# Editing a minibinder against a MaoC family dehydratase

Target, a MaoC family dehydratase from Chryseobacterium flavum: MIIINNFMEYKSLEGQMVGSSNWHIIDQKQINRFAETTLDDQWIHTNEERAKKESPYRSTIAHGYLTLSLIPYLWKQIAEVRNISMEVNYGIENFRFGQPVKANDKVRLEATIKSVQNLKGTVKVMVGAKLMIKDQVKSAYTGDVVFLYHFS

Starting binder: SSLAGLSEEELEEELEELIEENPGMPIAEMIRDLIFILQFFDSMGSSSSSSAQIQLKIDLAEMLAEILREVSDDEDEYESFMEQIRELRRRFQ

In silico complex, binder last:
């Protein structure tokens, strides 16, 4: 885990792959909770018996948006940003889902600092995000996430 | 006169620095980002940024909007930015 205390330290990381999160298991319980919360209970996510028989994946799969929604949690395992009074999930750019994540797959975020911009004490950071699936070559997604930080 | 208490020359220096530190960032994007940041601080109800930083951001957003007006045919965009900037200035007074 890297520690970032101010804009200049963040800027020094621009262009670098800064690390990976721990492996996280996306289990059926988490998928079912997300389905309930988002009102997306399609059988491919929630019906284990039908998915085993009829899905091309022979398993339920996580919602793509569930895997995206984990980014703030996984990012905090890679980087700790200190001395801030504001932290905002500001945007998502150039994002494309790839391989499906099956129930009980392990996923890990790999992060690259693509840009760090100082807006007079508020810092805009674009993080290149790649979600890897354990034992697979192709990723669950790639894309850019944008955070805002206001350093104290 | 500036809400940040800076002279016109000092504000121009701050504007030049902002642009130079963010090469290739479109002017309209800078304005949108500054407006969002200011609206976010306003919505929190307490200062998470110093009064001077707030005033500087308002002044710079206005200066950037005037620059954008000179290089753009889109008067509706300019007026939309200025309406938001004027409201923010009132709310932070």

All structures and outcomes here were predicted computationally, and none was tested by experiment.

## Contacts with the target's Lys120 loop and nearby strands

The first design, with binder edits Glu14→Gly + Phe36→Leu, was computed to be strongly unfavorable relative to the start. In helix 1, Glu14 had formed a salt bridge and a backbone hydrogen bond with target Lys120, which glycine only grazed. In helix 2, Phe36 had covered target Val88, Tyr90 and Leu148, whereas the smaller leucine hardly reached Tyr90. Either loss could have mattered.

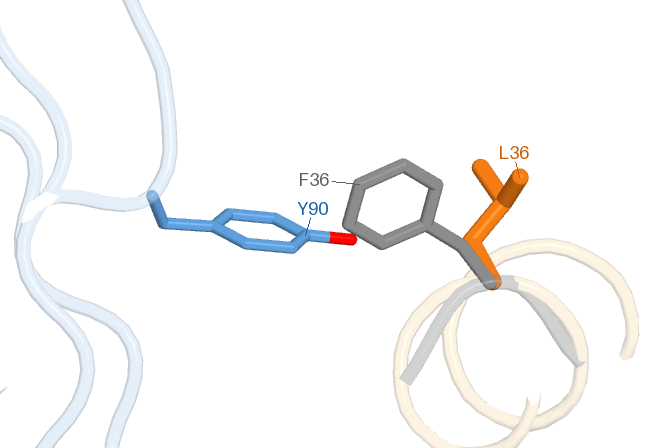
Phe36→Leu beside target Tyr90, with the old binder overlaid on the new pose, the old side chain gray, the new orange and the target blue. Here and below, any dashes link polar atoms that lie close in one sampled model; only those that persist from model to model count as bonds in the text.

Glu17→Met + Asn22→Gln, also made on the starting binder, was computed to be highly unfavorable. No reliable pose emerged. Glu17 had paired with target Lys120, a salt bridge methionine cannot make, and loop residue Asn22 had hydrogen-bonded to the backbone of target Asn118, where the longer glutamine might fit poorly.

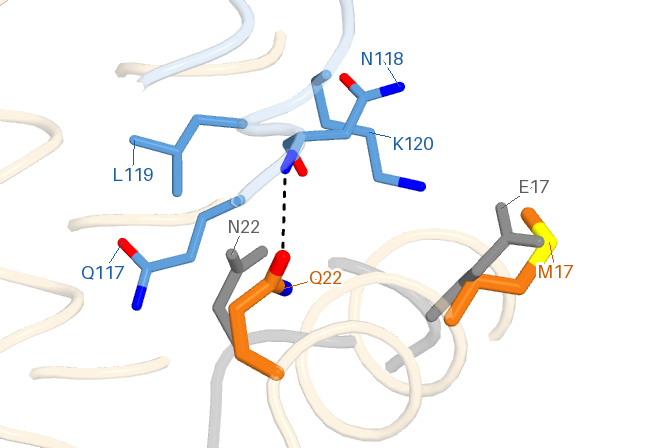
Glu17→Met + Asn22→Gln near target Asn118, Leu119 and Lys120.

For Asn22→Ser + Lys57→Leu, the computed outcome was very unfavorable, and the binder's placement was uncertain. Both original residues had hydrogen-bonded to the target's backbone, Asn22 at Asn118 and Lys57, from helix 3, at Lys120. Serine may have been too short, and leucine's side chain cannot hydrogen-bond.

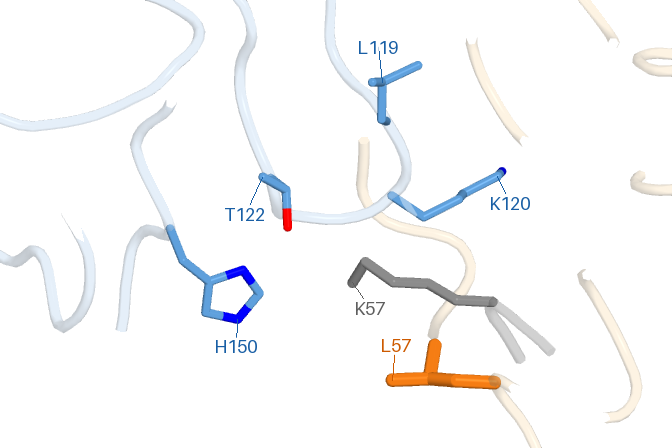
Lys57→Leu overlaid on the earlier pose, near target Lys120, Thr122 and His150.

Phe36→Met + Phe40→Asp was computed to be markedly unfavorable and gave no dependable pose. These helix 2 rings had together covered target Met86, Val88, Tyr90 and Leu148. Removing both while bringing a charge to this largely nonpolar surface was plausibly costly.

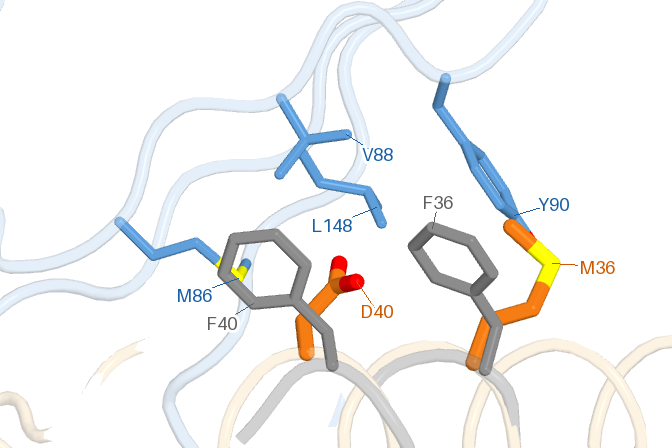
Phe36→Met + Phe40→Asp overlaid on the earlier pose, facing target Met86, Val88, Tyr90 and Leu148.

Leu18→Val + Leu34→Met was computed to be unfavorable. Leu18 in helix 1 had rested against target Leu119 and Lys120, but the shorter valine kept only Lys120. Binder position 34 merely brushed target Leu119 before and after, so reduced packing at 18 was a possible cause.

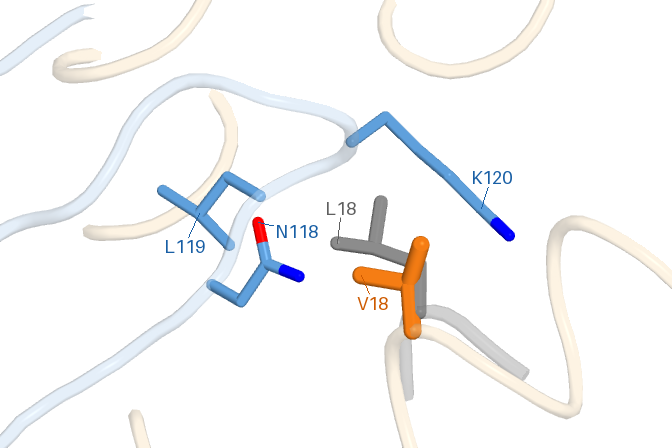
Leu18→Val beside target Asn118, Leu119 and Lys120.

## Helices 2 and 3 against the target's strands

The design with Phe41→Arg + Leu60→Met was computed to be strongly unfavorable. Phe41 had lain against target Met86 and His150, and Leu60 against target Lys120. Charged arginine may have suited the ring's site poorly, though there was no trustworthy pose to show it.

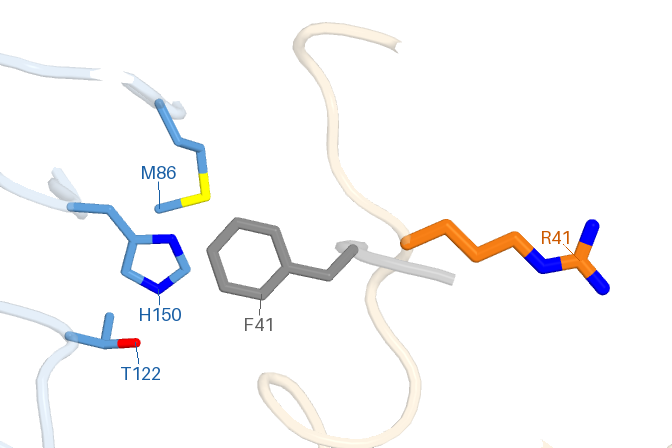
Phe41→Arg near target Met86, Thr122 and His150.

Leu34→Val + Phe36→Trp was computed to be roughly neutral, leaving the start as the best design so far. Valine gave up a marginal contact with target Leu119, while tryptophan covered target Val88, Tyr90 and Leu148 as phenylalanine had. That patch apparently accepted a larger aromatic ring.

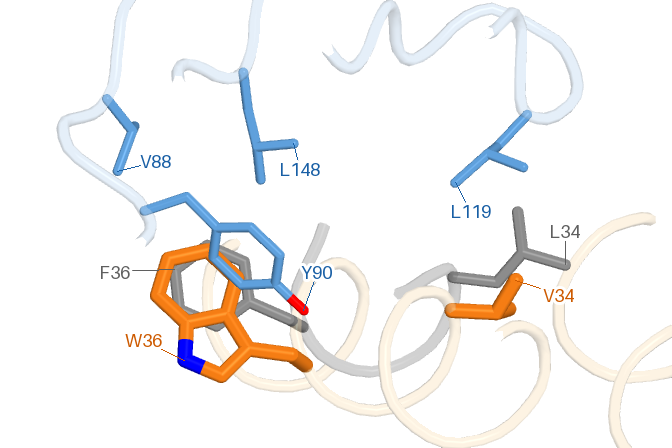
Leu34→Val + Phe36→Trp with target Val88, Tyr90, Leu119 and Leu148.

The computed effect of Ile37→Thr + Leu56→Asp was very unfavorable. Ile37 had packed against target Leu119 and Thr122; threonine hydrogen-bonded to Thr122 and touched Met86 instead of Leu119. Aspartate lost Leu56's packing against target Lys120, and helix 1 also lost contacts with that lysine. The new hydrogen bond seemingly could not compensate.

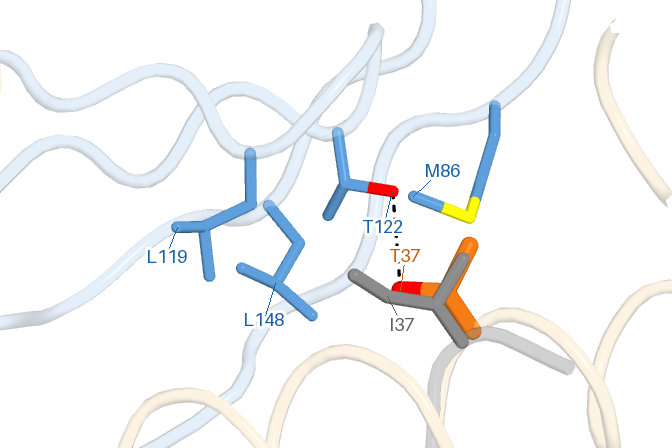
Ile37→Thr among target Met86, Leu119, Thr122 and Leu148.

Ser43→Ala + Gln53→Glu was computed to be favorable and became the best design so far. Binder position 43 had no persistent target contact either way, and glutamate kept glutamine's hydrogen bond to target His150, so the contacts did not explain the gain. Alanine may have stabilized helix 2, or a carboxylate may have suited the histidine better.

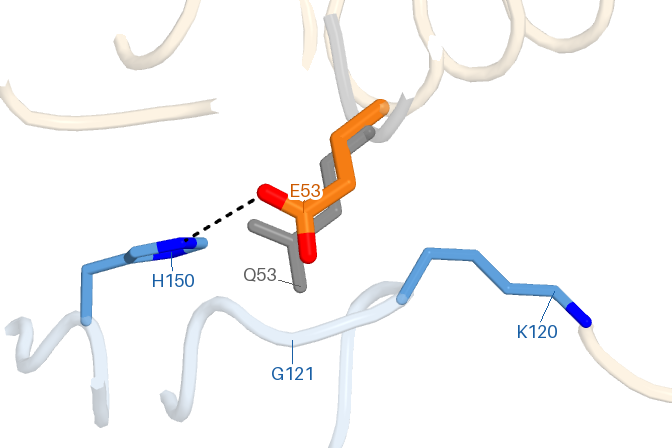
Gln53→Glu near target Lys120, Gly121 and His150.

Added to that design, Asp33→Val + Phe36→Trp was computed to be highly unfavorable. Asp33 in helix 2 had hydrogen-bonded to target Tyr90 and formed a salt bridge with target Lys124; valine offered only packing. Tryptophan kept the ring's contacts and had been tolerated earlier, making the loss of aspartate the likelier cause.

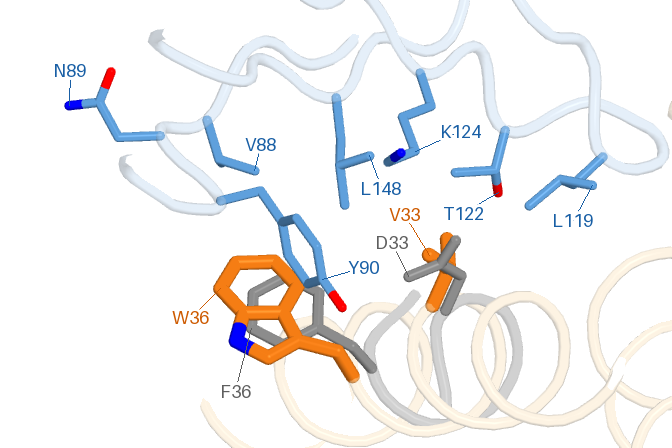
Asp33→Val + Phe36→Trp facing target Val88, Tyr90, Lys124 and Leu148.

Ile37→Thr + Phe41→Tyr was computed to be unfavorable. Threonine again hydrogen-bonded to target Thr122 and traded Leu119 for Met86. Tyrosine added a hydrogen bond to target His150 but lost the ring's contact with Met86. The original nonpolar packing may have been worth more than these polar bonds.

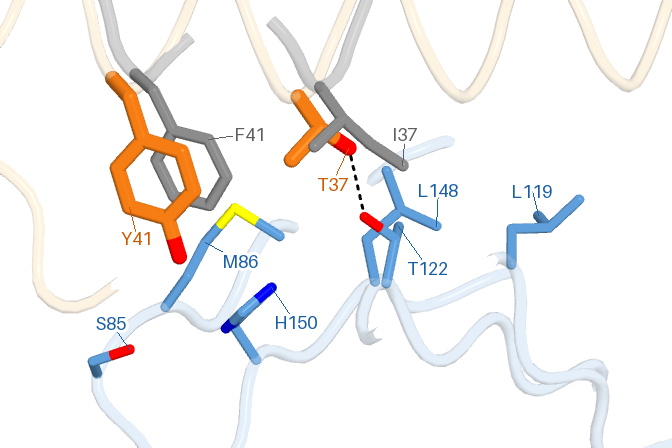
Ile37→Thr + Phe41→Tyr with target Met86, Leu119, Thr122 and His150.

## Around the target's Ser85 and Met86

Ser48→Val + Ser49→Ala was computed to be favorable, and both edits were carried forward. In this binder loop, Val48 retained packing and a backbone hydrogen bond with target Ser85, while Ala49 stayed against target His150, suggesting that neither hydroxyl was needed. Binder Lys57 gained hydrogen bonds to target Thr122 and the Leu119 backbone, so the benefit may have been indirect.

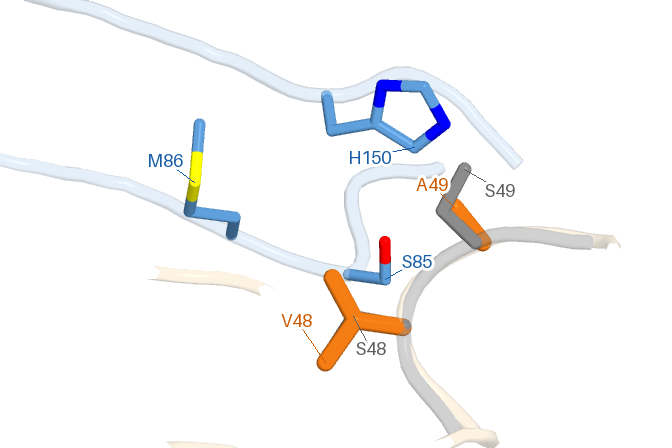
Ser48→Val + Ser49→Ala beside target Ser85, Met86 and His150.

With Ile35→Val + Phe40→Gln, the computed outcome was favorable, and this became the best design so far. Binder position 35 made no lasting target contact before or after. Glutamine stayed against target Met86 but lost Val88. Meanwhile, binder Met25, Ile37 and Met44 gained packing against target Gln117, Leu148 and Met86, respectively, perhaps outweighing the missing ring.

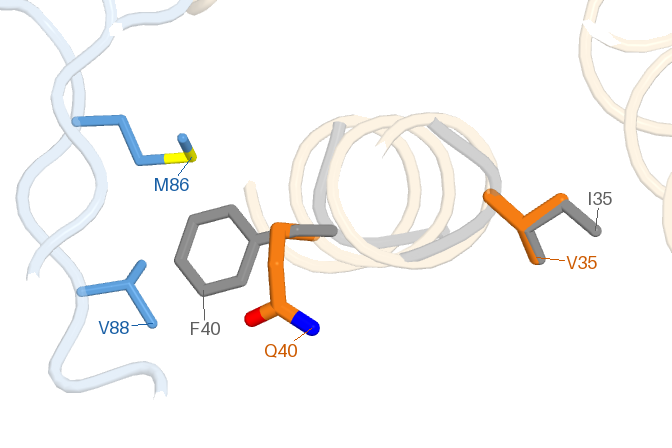
Ile35→Val + Phe40→Gln with target Met86 and Val88.

## Around the target's Leu119, Tyr90 and Lys124

Glu14→Asp + Ile37→Arg was computed to be strongly unfavorable against that design, and the binder could not be placed reliably. Aspartate shortened the side chain that had reached target Lys120. Arginine brought bulk and charge where Ile37 had nestled among target Leu119, Thr122 and Leu148, probably a poor match.

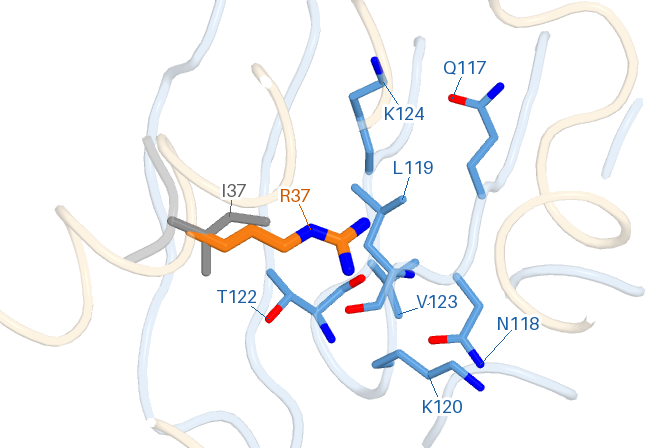
Ile37→Arg overlaid on the earlier pose, near target Leu119, Thr122 and Lys124.

Asp33→Leu + Leu34→Trp was computed to be very unfavorable. Leucine packed broadly and made a backbone hydrogen bond to target Tyr90, but lost the salt bridge to target Lys124. Tryptophan engaged target Leu119 and Lys120, while binder Ile37 lost target Leu119 and Thr122. The added bulk may have displaced useful packing.

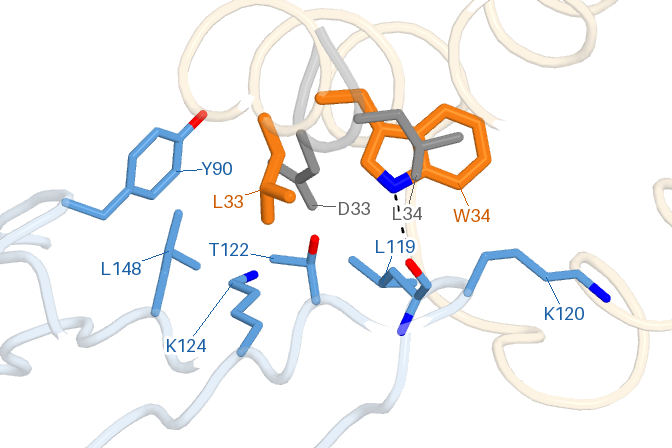
Asp33→Leu + Leu34→Trp among target Tyr90, Leu119, Lys120 and Lys124.

For Asp33→Glu + Glu53→Asp, the computed result was markedly unfavorable. Both edits preserved charge, and Asp53 still hydrogen-bonded to target His150. Glu33 kept the salt bridge to target Lys124 but lost the hydrogen bond to Tyr90, and binder Met25 and Val48 also lost packing. Side-chain length appeared to matter, though neither edit was tested alone.

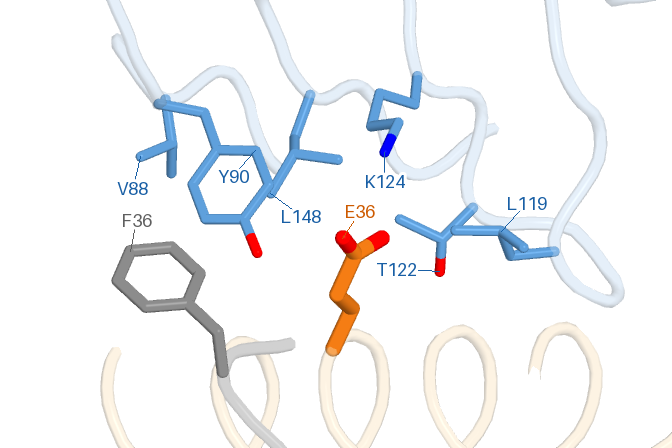
Phe36→Glu overlaid on the earlier pose, facing target Val88, Tyr90 and Leu148.

Just before that pair, and from the same parent, Phe36→Glu + Leu60→Tyr had been computed to be highly unfavorable, with no dependable pose. Glutamate put a charge where the ring had covered target Val88, Tyr90 and Leu148, and tyrosine may have crowded Leu60's site against target Lys120.

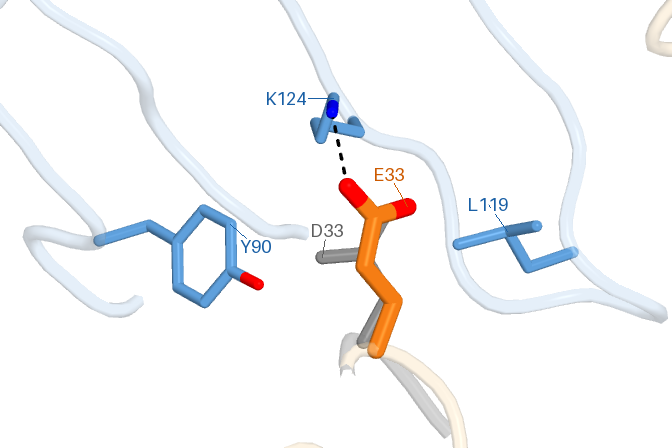
Asp33→Glu beside target Tyr90, Leu119 and Lys124.

Asp33→Trp + Gln40→Met was computed to be strongly unfavorable. Tryptophan lay against target Gln117, Leu119 and Lys124 without aspartate's hydrogen bond or salt bridge. Methionine only skimmed target Met86 and Val88, whereas glutamine had packed against Met86. Both changes could have contributed.

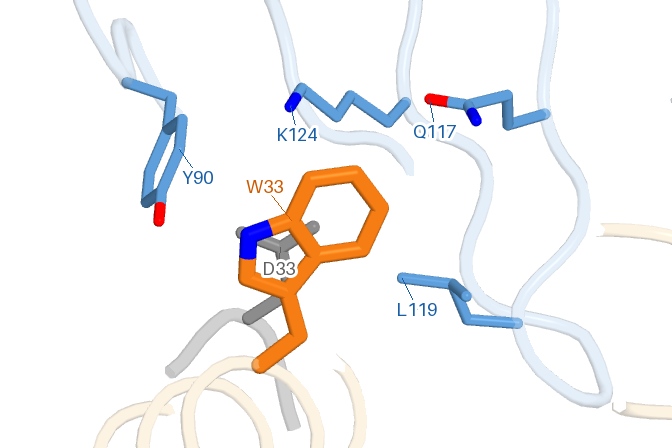
Asp33→Trp near target Tyr90, Gln117, Leu119 and Lys124.

## The whole interface

The best design overall carried Ile35→Val + Phe40→Gln + Ser43→Ala + Ser48→Val + Ser49→Ala + Gln53→Glu. It was computed to be far more favorable than the start, with a confidently predicted interface.

Its sequence: SSLAGLSEEELEEELEELIEENPGMPIAEMIRDLVFILQQFDAMGSSVASSAEIQLKIDLAEMLAEILREVSDDEDEYESFMEQIRELRRRFQ

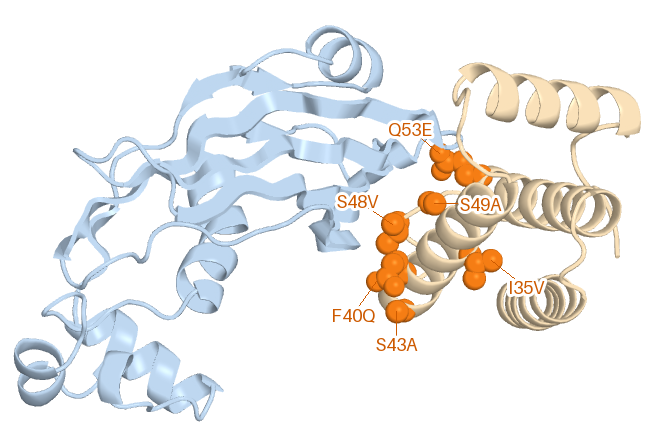
The final complex, with the target pale blue, the binder pale orange and side chains that differ from the start as orange spheres.

The predictions favored a binder anchored by helix 2: aspartate at 33 for target Tyr90 and Lys124, an aromatic ring at 36 over target Val88, Tyr90 and Leu148, and nonpolar Ile37 and Phe41 alongside. Around the target's Lys120 loop, they favored keeping the binder's acidic Glu14 and Glu17, hydrogen-bonding Asn22 and Lys57, and leucines at 18, 56 and 60. Gains came with glutamine at 40, glutamate at 53 and small nonpolar residues at 35, 43, 48 and 49.

The predictions argued against replacing binder Asp33, even with glutamate, placing charges at 36, 37, 40 or 41, or trading nonpolar packing at 37 and 41 for hydrogen bonds. Because every edit came with a partner, each preference for a single position remained an inference.